# Reading the interface between a minibinder and a YCII-related protein

The starting design is a 71-residue helical minibinder that lays its second helix against the target, a YCII-related domain-containing protein from Alphaproteobacteria. Every structure and outcome here comes from computation, not measurement.

Target sequence: MADKRFMYIYHGGSDMRQPETDEARNAEMARWQSWMDGIRDHIADEGAPAGKSHTVSRDGVAHDGGPNPVFGYTLVNATDIDEAIAMAKDCPMVLDGGSIEVCEAMQM

Starting design: SMTEEEIEAEIKRLKKLLKKLQKDFRKFIEKAKKMPSGAFPFAIMMARQIVGVENRIDEAERELRRLKAAR

Backbone model:
């Protein structure tokens, strides 16, 4: 069975906790590294961080990133959406109160 | 609730922090261009901090404008 490609779109709201010490930052980075290492064989593109987001709509431009701003993405390969979701559940982002939007990047 | 002066001080503090975080991020990204892998987890953490501080500044600036308009 051929793998499908999925987007992990990282969202962080205003409620996300920020590390306050170097120890907390290092621990958070270690959790991220461990998670990425655990799914390494599934990673198609590690992705990139995103800056402050802006929403363009027919009502104009919202410059505050909305209620659920994007701050990065990763692309993964998985057999199906259930596997992609299962891998995302252990992401430090999710465990710390953020979220990951998981959707298939449908190949044309 | 915070006074105008307290909010102005908080905004100044947050803007100083933001400049430091942005500077650290630029330094990291320049170093990361020379690394074969492993940069993404740190980059995502730094971006989260930056955007978080930007949002706190926006919130504080909105409150300051509200208080000034109410005078």
């Amino acid at each position: 069975m051929a793998d499908k490609r999925f987007m992990y779109i990282y969202h962080g709201g205003s409620d996300m906790r920020q590390p306050e010490t170097d120890e907390a930052r290092n621990a958070e980075m270690a959790r991220w590294q461990s998670w990425m290492d655990g799914i390494r064989d599934h990673i198609a593109d590690e992705g990139a961080p995103a800056g402050k987001s802006h929403t363009v709509s027919r009502d104009g431009v919202a410059h505050d990133g909305g209620p659920n701003p994007v701050f990065g993405y990763t692309l993964v390969n998985a057999t199906d959406i259930d596997e992609a979701i299962a891998m995302a559940k252990d992401c430090p982002m999710v465990l710390d109160g953020g979220s990951i939007e998981v959707c298939e990047a449908m190949q044309m | 609730s915070m006074t105008e002066e307290e909010i102005e001080a908080e905004i100044k503090r947050l803007k100083k922090l933001l400049k430091k975080l942005q500077k650290d991020f630029r330094k990291f990204i320049e170093k990361a261009k020379k690394m074969p892998s492993g940069a993404f987890p740190f980059a995502i953490m730094m971006a989260r901090q930056i955007v978080g501080v930007e949002n706190r500044i926006d919130e504080a600036e909105r409150e300051l404008r509200r208080l000034k308009a109410a005078r």

Near the beginning of that helix, binder F40 sits among target Y10, W32, M36 and the loop from E46 to A48. Binder I44 meets target W32, P49 and F71, and binder F25, A43 and A47 also gather around that proline. Farther along, binder R48 and D58 form salt bridges with target E28 and K52, respectively.

Each step makes one or more changes to the best binder so far, the incumbent, and is compared with it.

## The middle of the second helix

The first step, Q49→G, ranks about the same as the starting design. The glutamine only grazes target Q18 and R25, and glycine keeps just a faint touch on Q18. There seems to be little interaction to lose, and the incumbent stays.

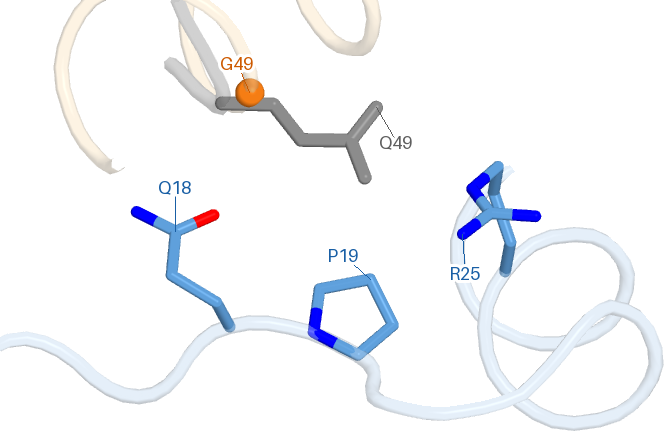
Q49→G near target Q18, P19 and R25, with the old side chain in gray, the new one in orange and target residues in blue. In every panel, a dashed line is a polar contact in that particular model; a bond that most other predictions lack is treated as absent in the text.

R48→M comes out level in the prediction. Methionine still lies against target M16 and F71, but gives up arginine's salt bridge to E28 and its hydrogen bond to the R17 backbone. Those polar links apparently add little, perhaps because water competes for them. The binder keeps R48.

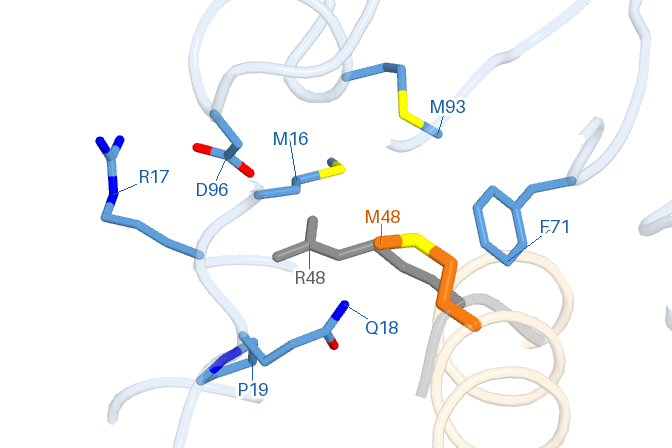
R48→M beside target M16, R17 and F71.

With I44→Q, the ranking is essentially unchanged. Isoleucine touches target W32, P49 and F71, whereas the more polar glutamine keeps only W32. Contacts shift elsewhere too, and a new hydrogen bond from the binder's G38 backbone to target E46 may help offset the losses. The change is not adopted.

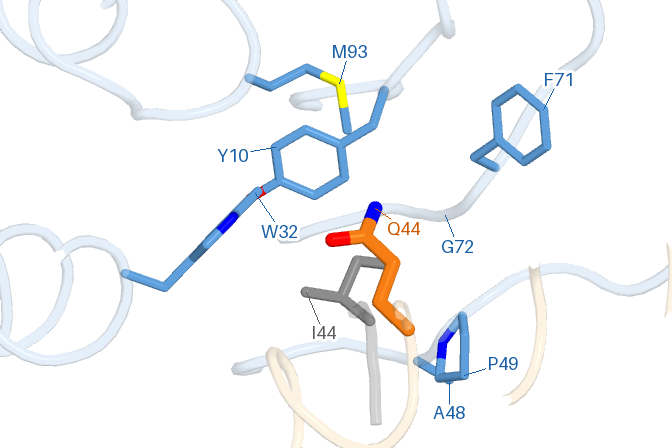
I44→Q among target W32, P49 and F71.

Making I44→W and R48→Q together gives a design that ranks worse. The prediction cannot place this binder reliably, so there are no new contacts to compare with the old ones around target F71. Tryptophan may be too bulky, but neither change is tested alone, and neither can take the blame. Both are dropped.

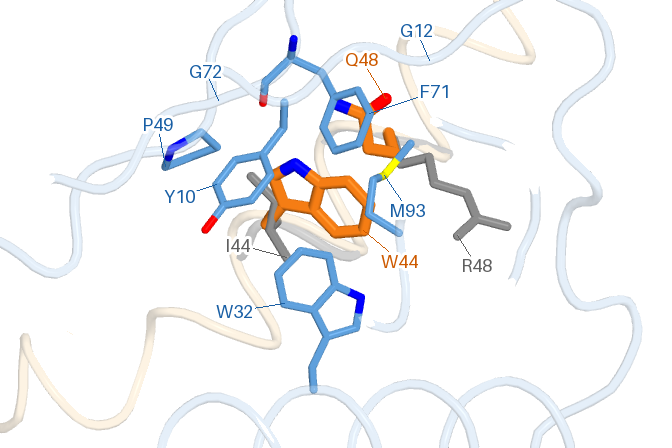
I44→W and R48→Q, laid onto the earlier design's pose, near target W32, P49 and F71.

## The loop between the helices

S37→F ranks far better and becomes the incumbent. Serine in this binder loop has no lasting contact with the target, while phenylalanine rests against target M36, R40, I43 and E46. The ring probably helps by covering nonpolar surface, including the carbon stems of the charged side chains. The backbones of binder G38 and F40 also gain hydrogen bonds to target E46, suggesting that the whole turn is better seated.

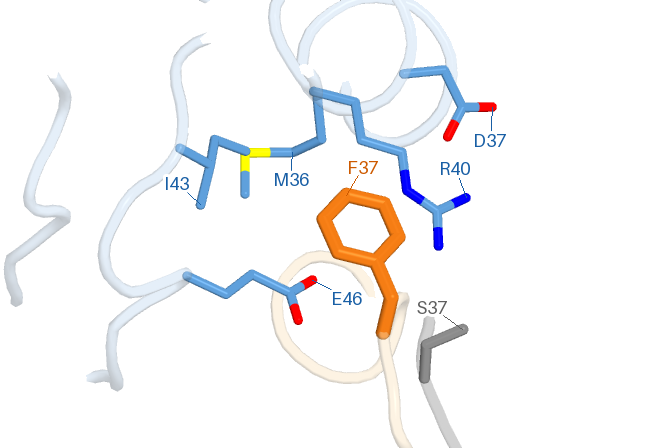
S37→F alongside target M36, R40, I43 and E46.

## The helix against target M29, W32 and P49

On this new background, I44→A comes out behind in the prediction. Alanine's methyl group only brushes target P49 and no longer reaches W32 or F71. Since glutamine is tolerated here, the likely problem is lost volume, which leaves the target's tryptophan less covered. Isoleucine stays.

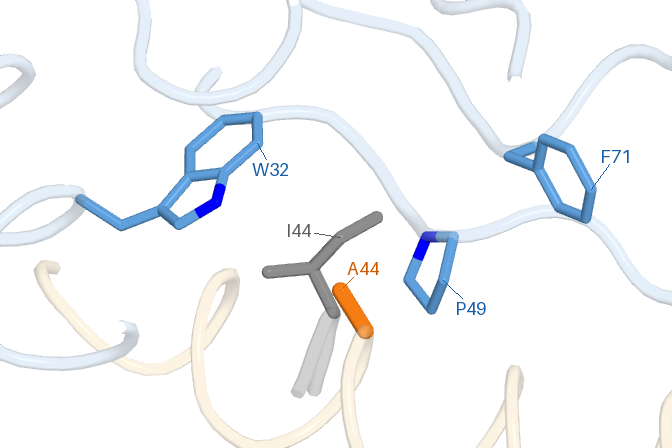
I44→A facing target W32, P49 and F71.

The next step, I44→L, ranks alongside the incumbent and does not replace it. Leucine holds on to target W32 and P49, though it misses F71. With the same size and nonpolar character as isoleucine, it appears to fill the space about as well.

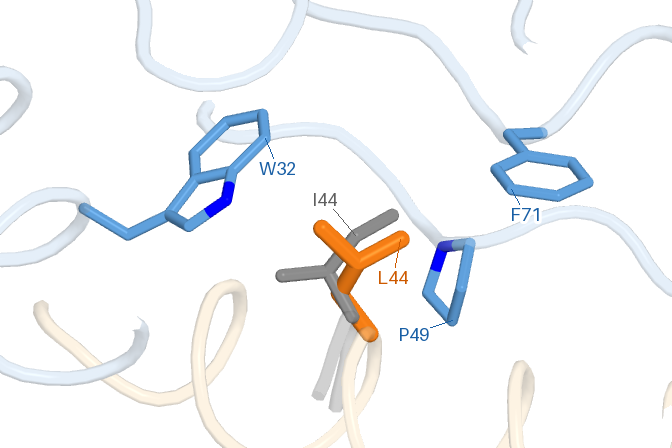
I44→L with target W32, P49 and F71.

F42→K leaves the design neither ahead nor behind. Both side chains lean on target M29. Lysine's chain of methylene groups can plausibly stand in for the ring while its charged tip stays in water. The incumbent retains F42.

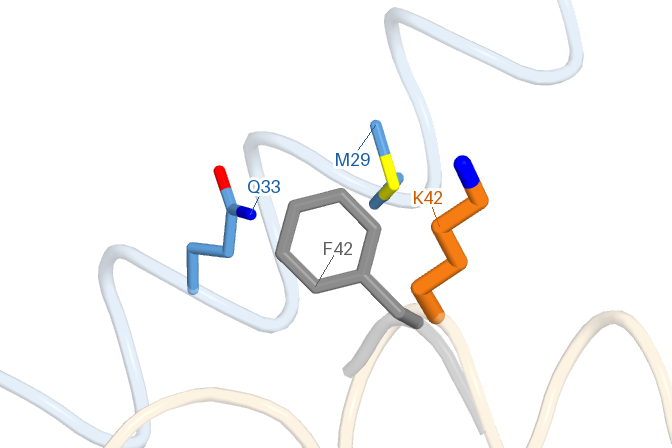
F42→K next to target M29 and Q33.

The design carrying A43→V ranks far worse and is set aside. Valine touches target P49 just as alanine does, and the only contact lost is between binder A47 and target F71. That contact also disappears in variants that rank level, so the contacts do not explain the drop. One possibility is that branched valine needs more room than this close approach allows.

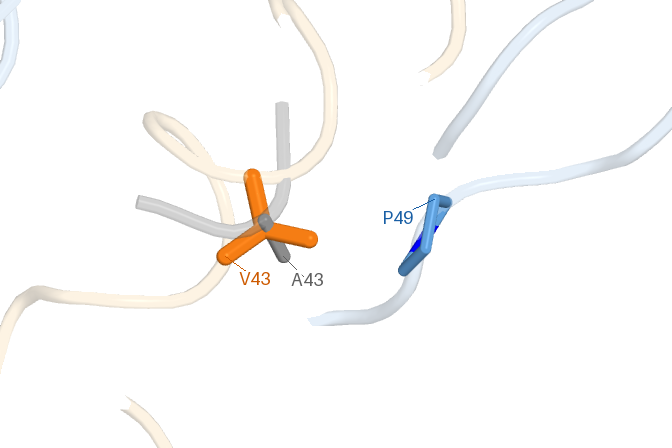
A43→V opposite target P49.

Pairing I44→L with A60→L comes out even in the prediction. This time leucine 44 reaches target W32, P49 and F71, as isoleucine does. Binder position 60 makes no consistent contact with the target as either alanine or leucine. The result agrees with I44→L alone, and neither change is kept.

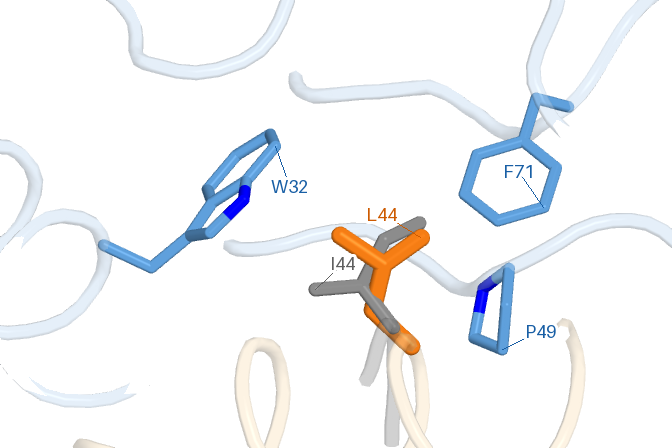
The I44→L change of the pair, against target W32, P49 and F71.

I44→F comes out ahead in the prediction and is carried forward. Phenylalanine preserves the contacts with target W32, P49 and F71 and extends to M93. A larger, flat side chain suits a hollow lined with rings and a methionine. Filling that space offers one reading of the series: alanine falls short, the medium-sized isoleucine, leucine and glutamine are comparable, and phenylalanine reaches farther. The tryptophan variant cautions against assuming that larger still would help.

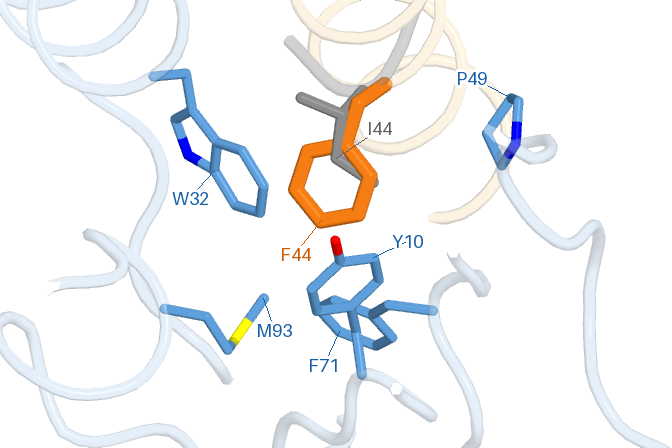
I44→F amid target W32, P49, F71 and M93.

## The turn facing target E46

Together, G38→N and F40→K rank far worse, and the binder shifts on the target. Asparagine 38 hydrogen-bonds to target E46, as the glycine backbone does in the incumbent. Lysine 40 forms a salt bridge with E46 but abandons the ring's contacts with target Y10, W32, M36 and G47 to P49. Binder F37 also loses target M36, R40 and I43. Lost nonpolar packing is a plausible cause, although this step cannot separate the changes. Neither is retained.

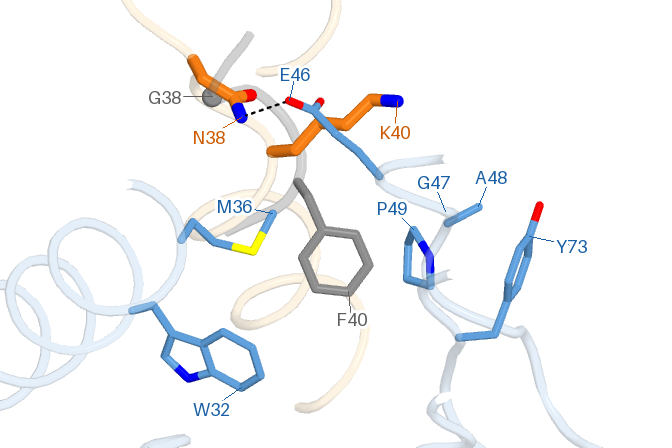
G38→N and F40→K near target W32, M36, E46 and P49.

## The edges of the interface

V51→R ranks on a par with the incumbent. Valine sits against target G51 and K52, while arginine lies on F71 and hydrogen-bonds to the target backbone at A50, G51 and V70. Meanwhile, binder N55 loses its hydrogen bond to target K52. The new bonds may only repay that loss and the cost of ordering a long, well-hydrated side chain. Valine remains.

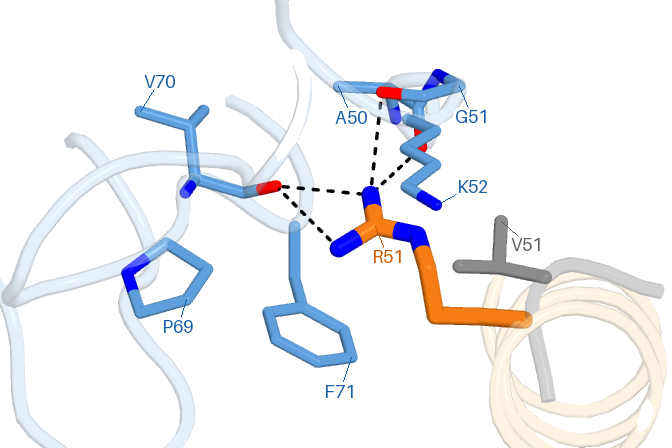
V51→R by target A50, G51, K52, V70 and F71.

The combination of F42→K and Q49→H ranks better, and both changes enter the incumbent. Lysine 42 keeps the contact with target M29 but drops the one with Q33. Histidine 49 settles against target R25, which glutamine only skims, and its flat ring is a reasonable partner for arginine. Because F42→K alone ranks level, histidine is the likelier source of the gain, though that comparison comes from an earlier incumbent.

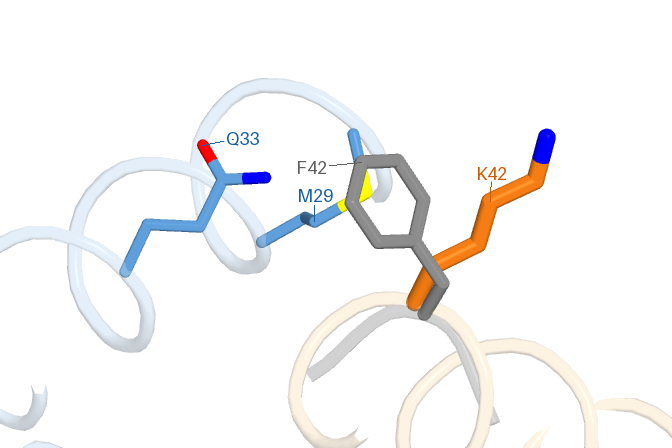
The F42→K change of the pair, beside target M29 and Q33.

## The surface around target M36

F40→G comes out far behind in the prediction. Phenylalanine spans target Y10, W32, M36 and E46 to A48, whereas glycine maintains no contact, not even the backbone hydrogen bond to E46. Binder F44 picks up target Y10 and A48, evidently without making up the difference. This single change points to the F40 ring as an anchor, and it stays.

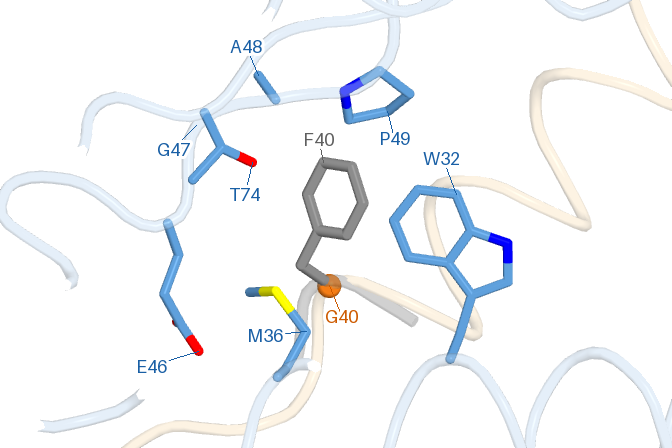
F40→G among target W32, M36, E46 and A48.

At the same position, F40→D ranks far worse and is discarded. Aspartate holds none of the ring's contacts, and the damage spreads: binder F25 leaves target P49, and binder F37 leaves target M36 and R40. A short, negative side chain is a poor match for a largely nonpolar pocket beside a glutamate. As with glycine and lysine, failure to fill the pocket is the simplest inference.

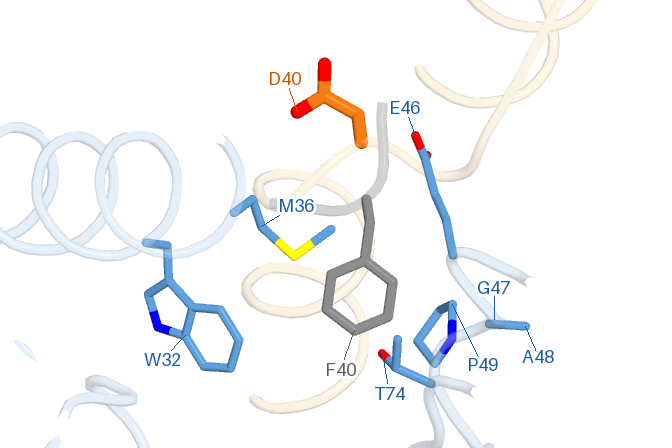
F40→D with target W32, M36, E46 and P49.

With F37→K, the design ranks worse. The ring's packing against target M36, R40, I43 and E46 gives way to a glancing touch on E46. Lysine could in principle pair with that glutamate, but no salt bridge to it appears. The lost packing probably accounts for the result, and phenylalanine is kept.

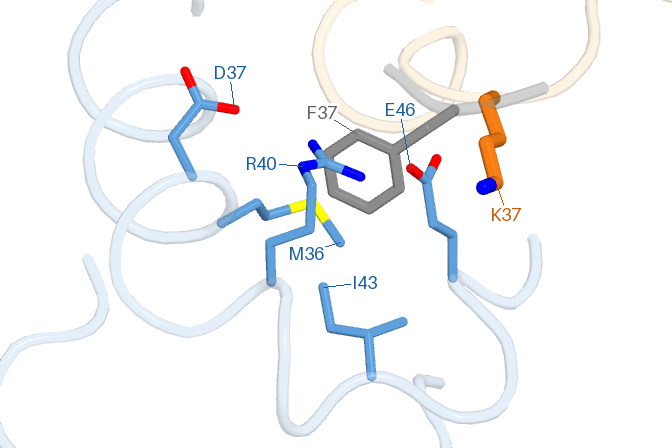
F37→K near target M36, R40, I43 and E46.

The opposite charge, F37→E, comes out behind in the prediction. Glutamate lies against target R40 and forms a salt bridge with it, but lets go of M36, I43 and E46. Since serine, lysine and glutamate all trail phenylalanine, this patch seems to reward broad nonpolar coverage more than charge pairing. The incumbent stands.

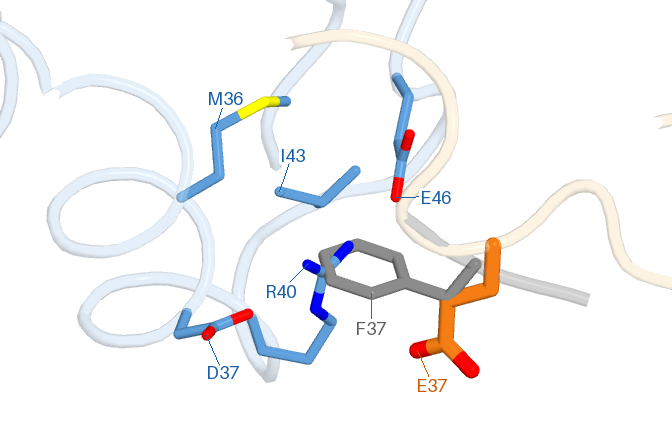
F37→E facing target M36, R40, I43 and E46.

## The interface as a whole

The best design overall carries S37→F, F42→K, I44→F and Q49→H. It ranks far better than the start, and its interface is predicted with confidence.

Final design: SMTEEEIEAEIKRLKKLLKKLQKDFRKFIEKAKKMPFGAFPKAFMMARHIVGVENRIDEAERELRRLKAAR

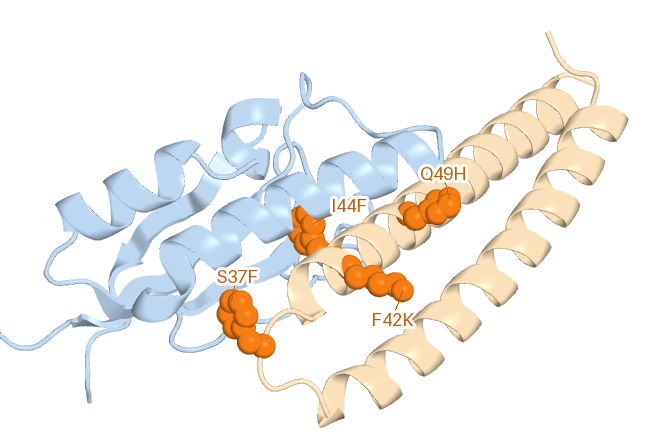
The final complex, with the target in pale blue, the binder in pale orange and side chains that differ from the start as orange spheres.

Against this target, the predictions favor phenylalanine at binder positions 37, 40 and 44. F37 covers the patch around target M36 and I43, F40 fills the pocket by Y10 and W32, and F44 reaches across W32, P49 and F71 to M93. Backbone hydrogen bonds from binder G38 and F40 to target E46 accompany this packing. Small alanine is preferred to valine at binder position 43, and histidine at 49 probably helps by meeting target R25.

Binder positions 42, 48 and 51 are more forgiving, each accepting both the charged and the nonpolar side chain compared there, and extra polar bonds do not by themselves improve predicted binding. What the predictions advise against is adding bulk at 43, shrinking 44 to alanine, removing the side chain at 40, or trading the ring at 37 or 40 for a charge, even one that forms a salt bridge.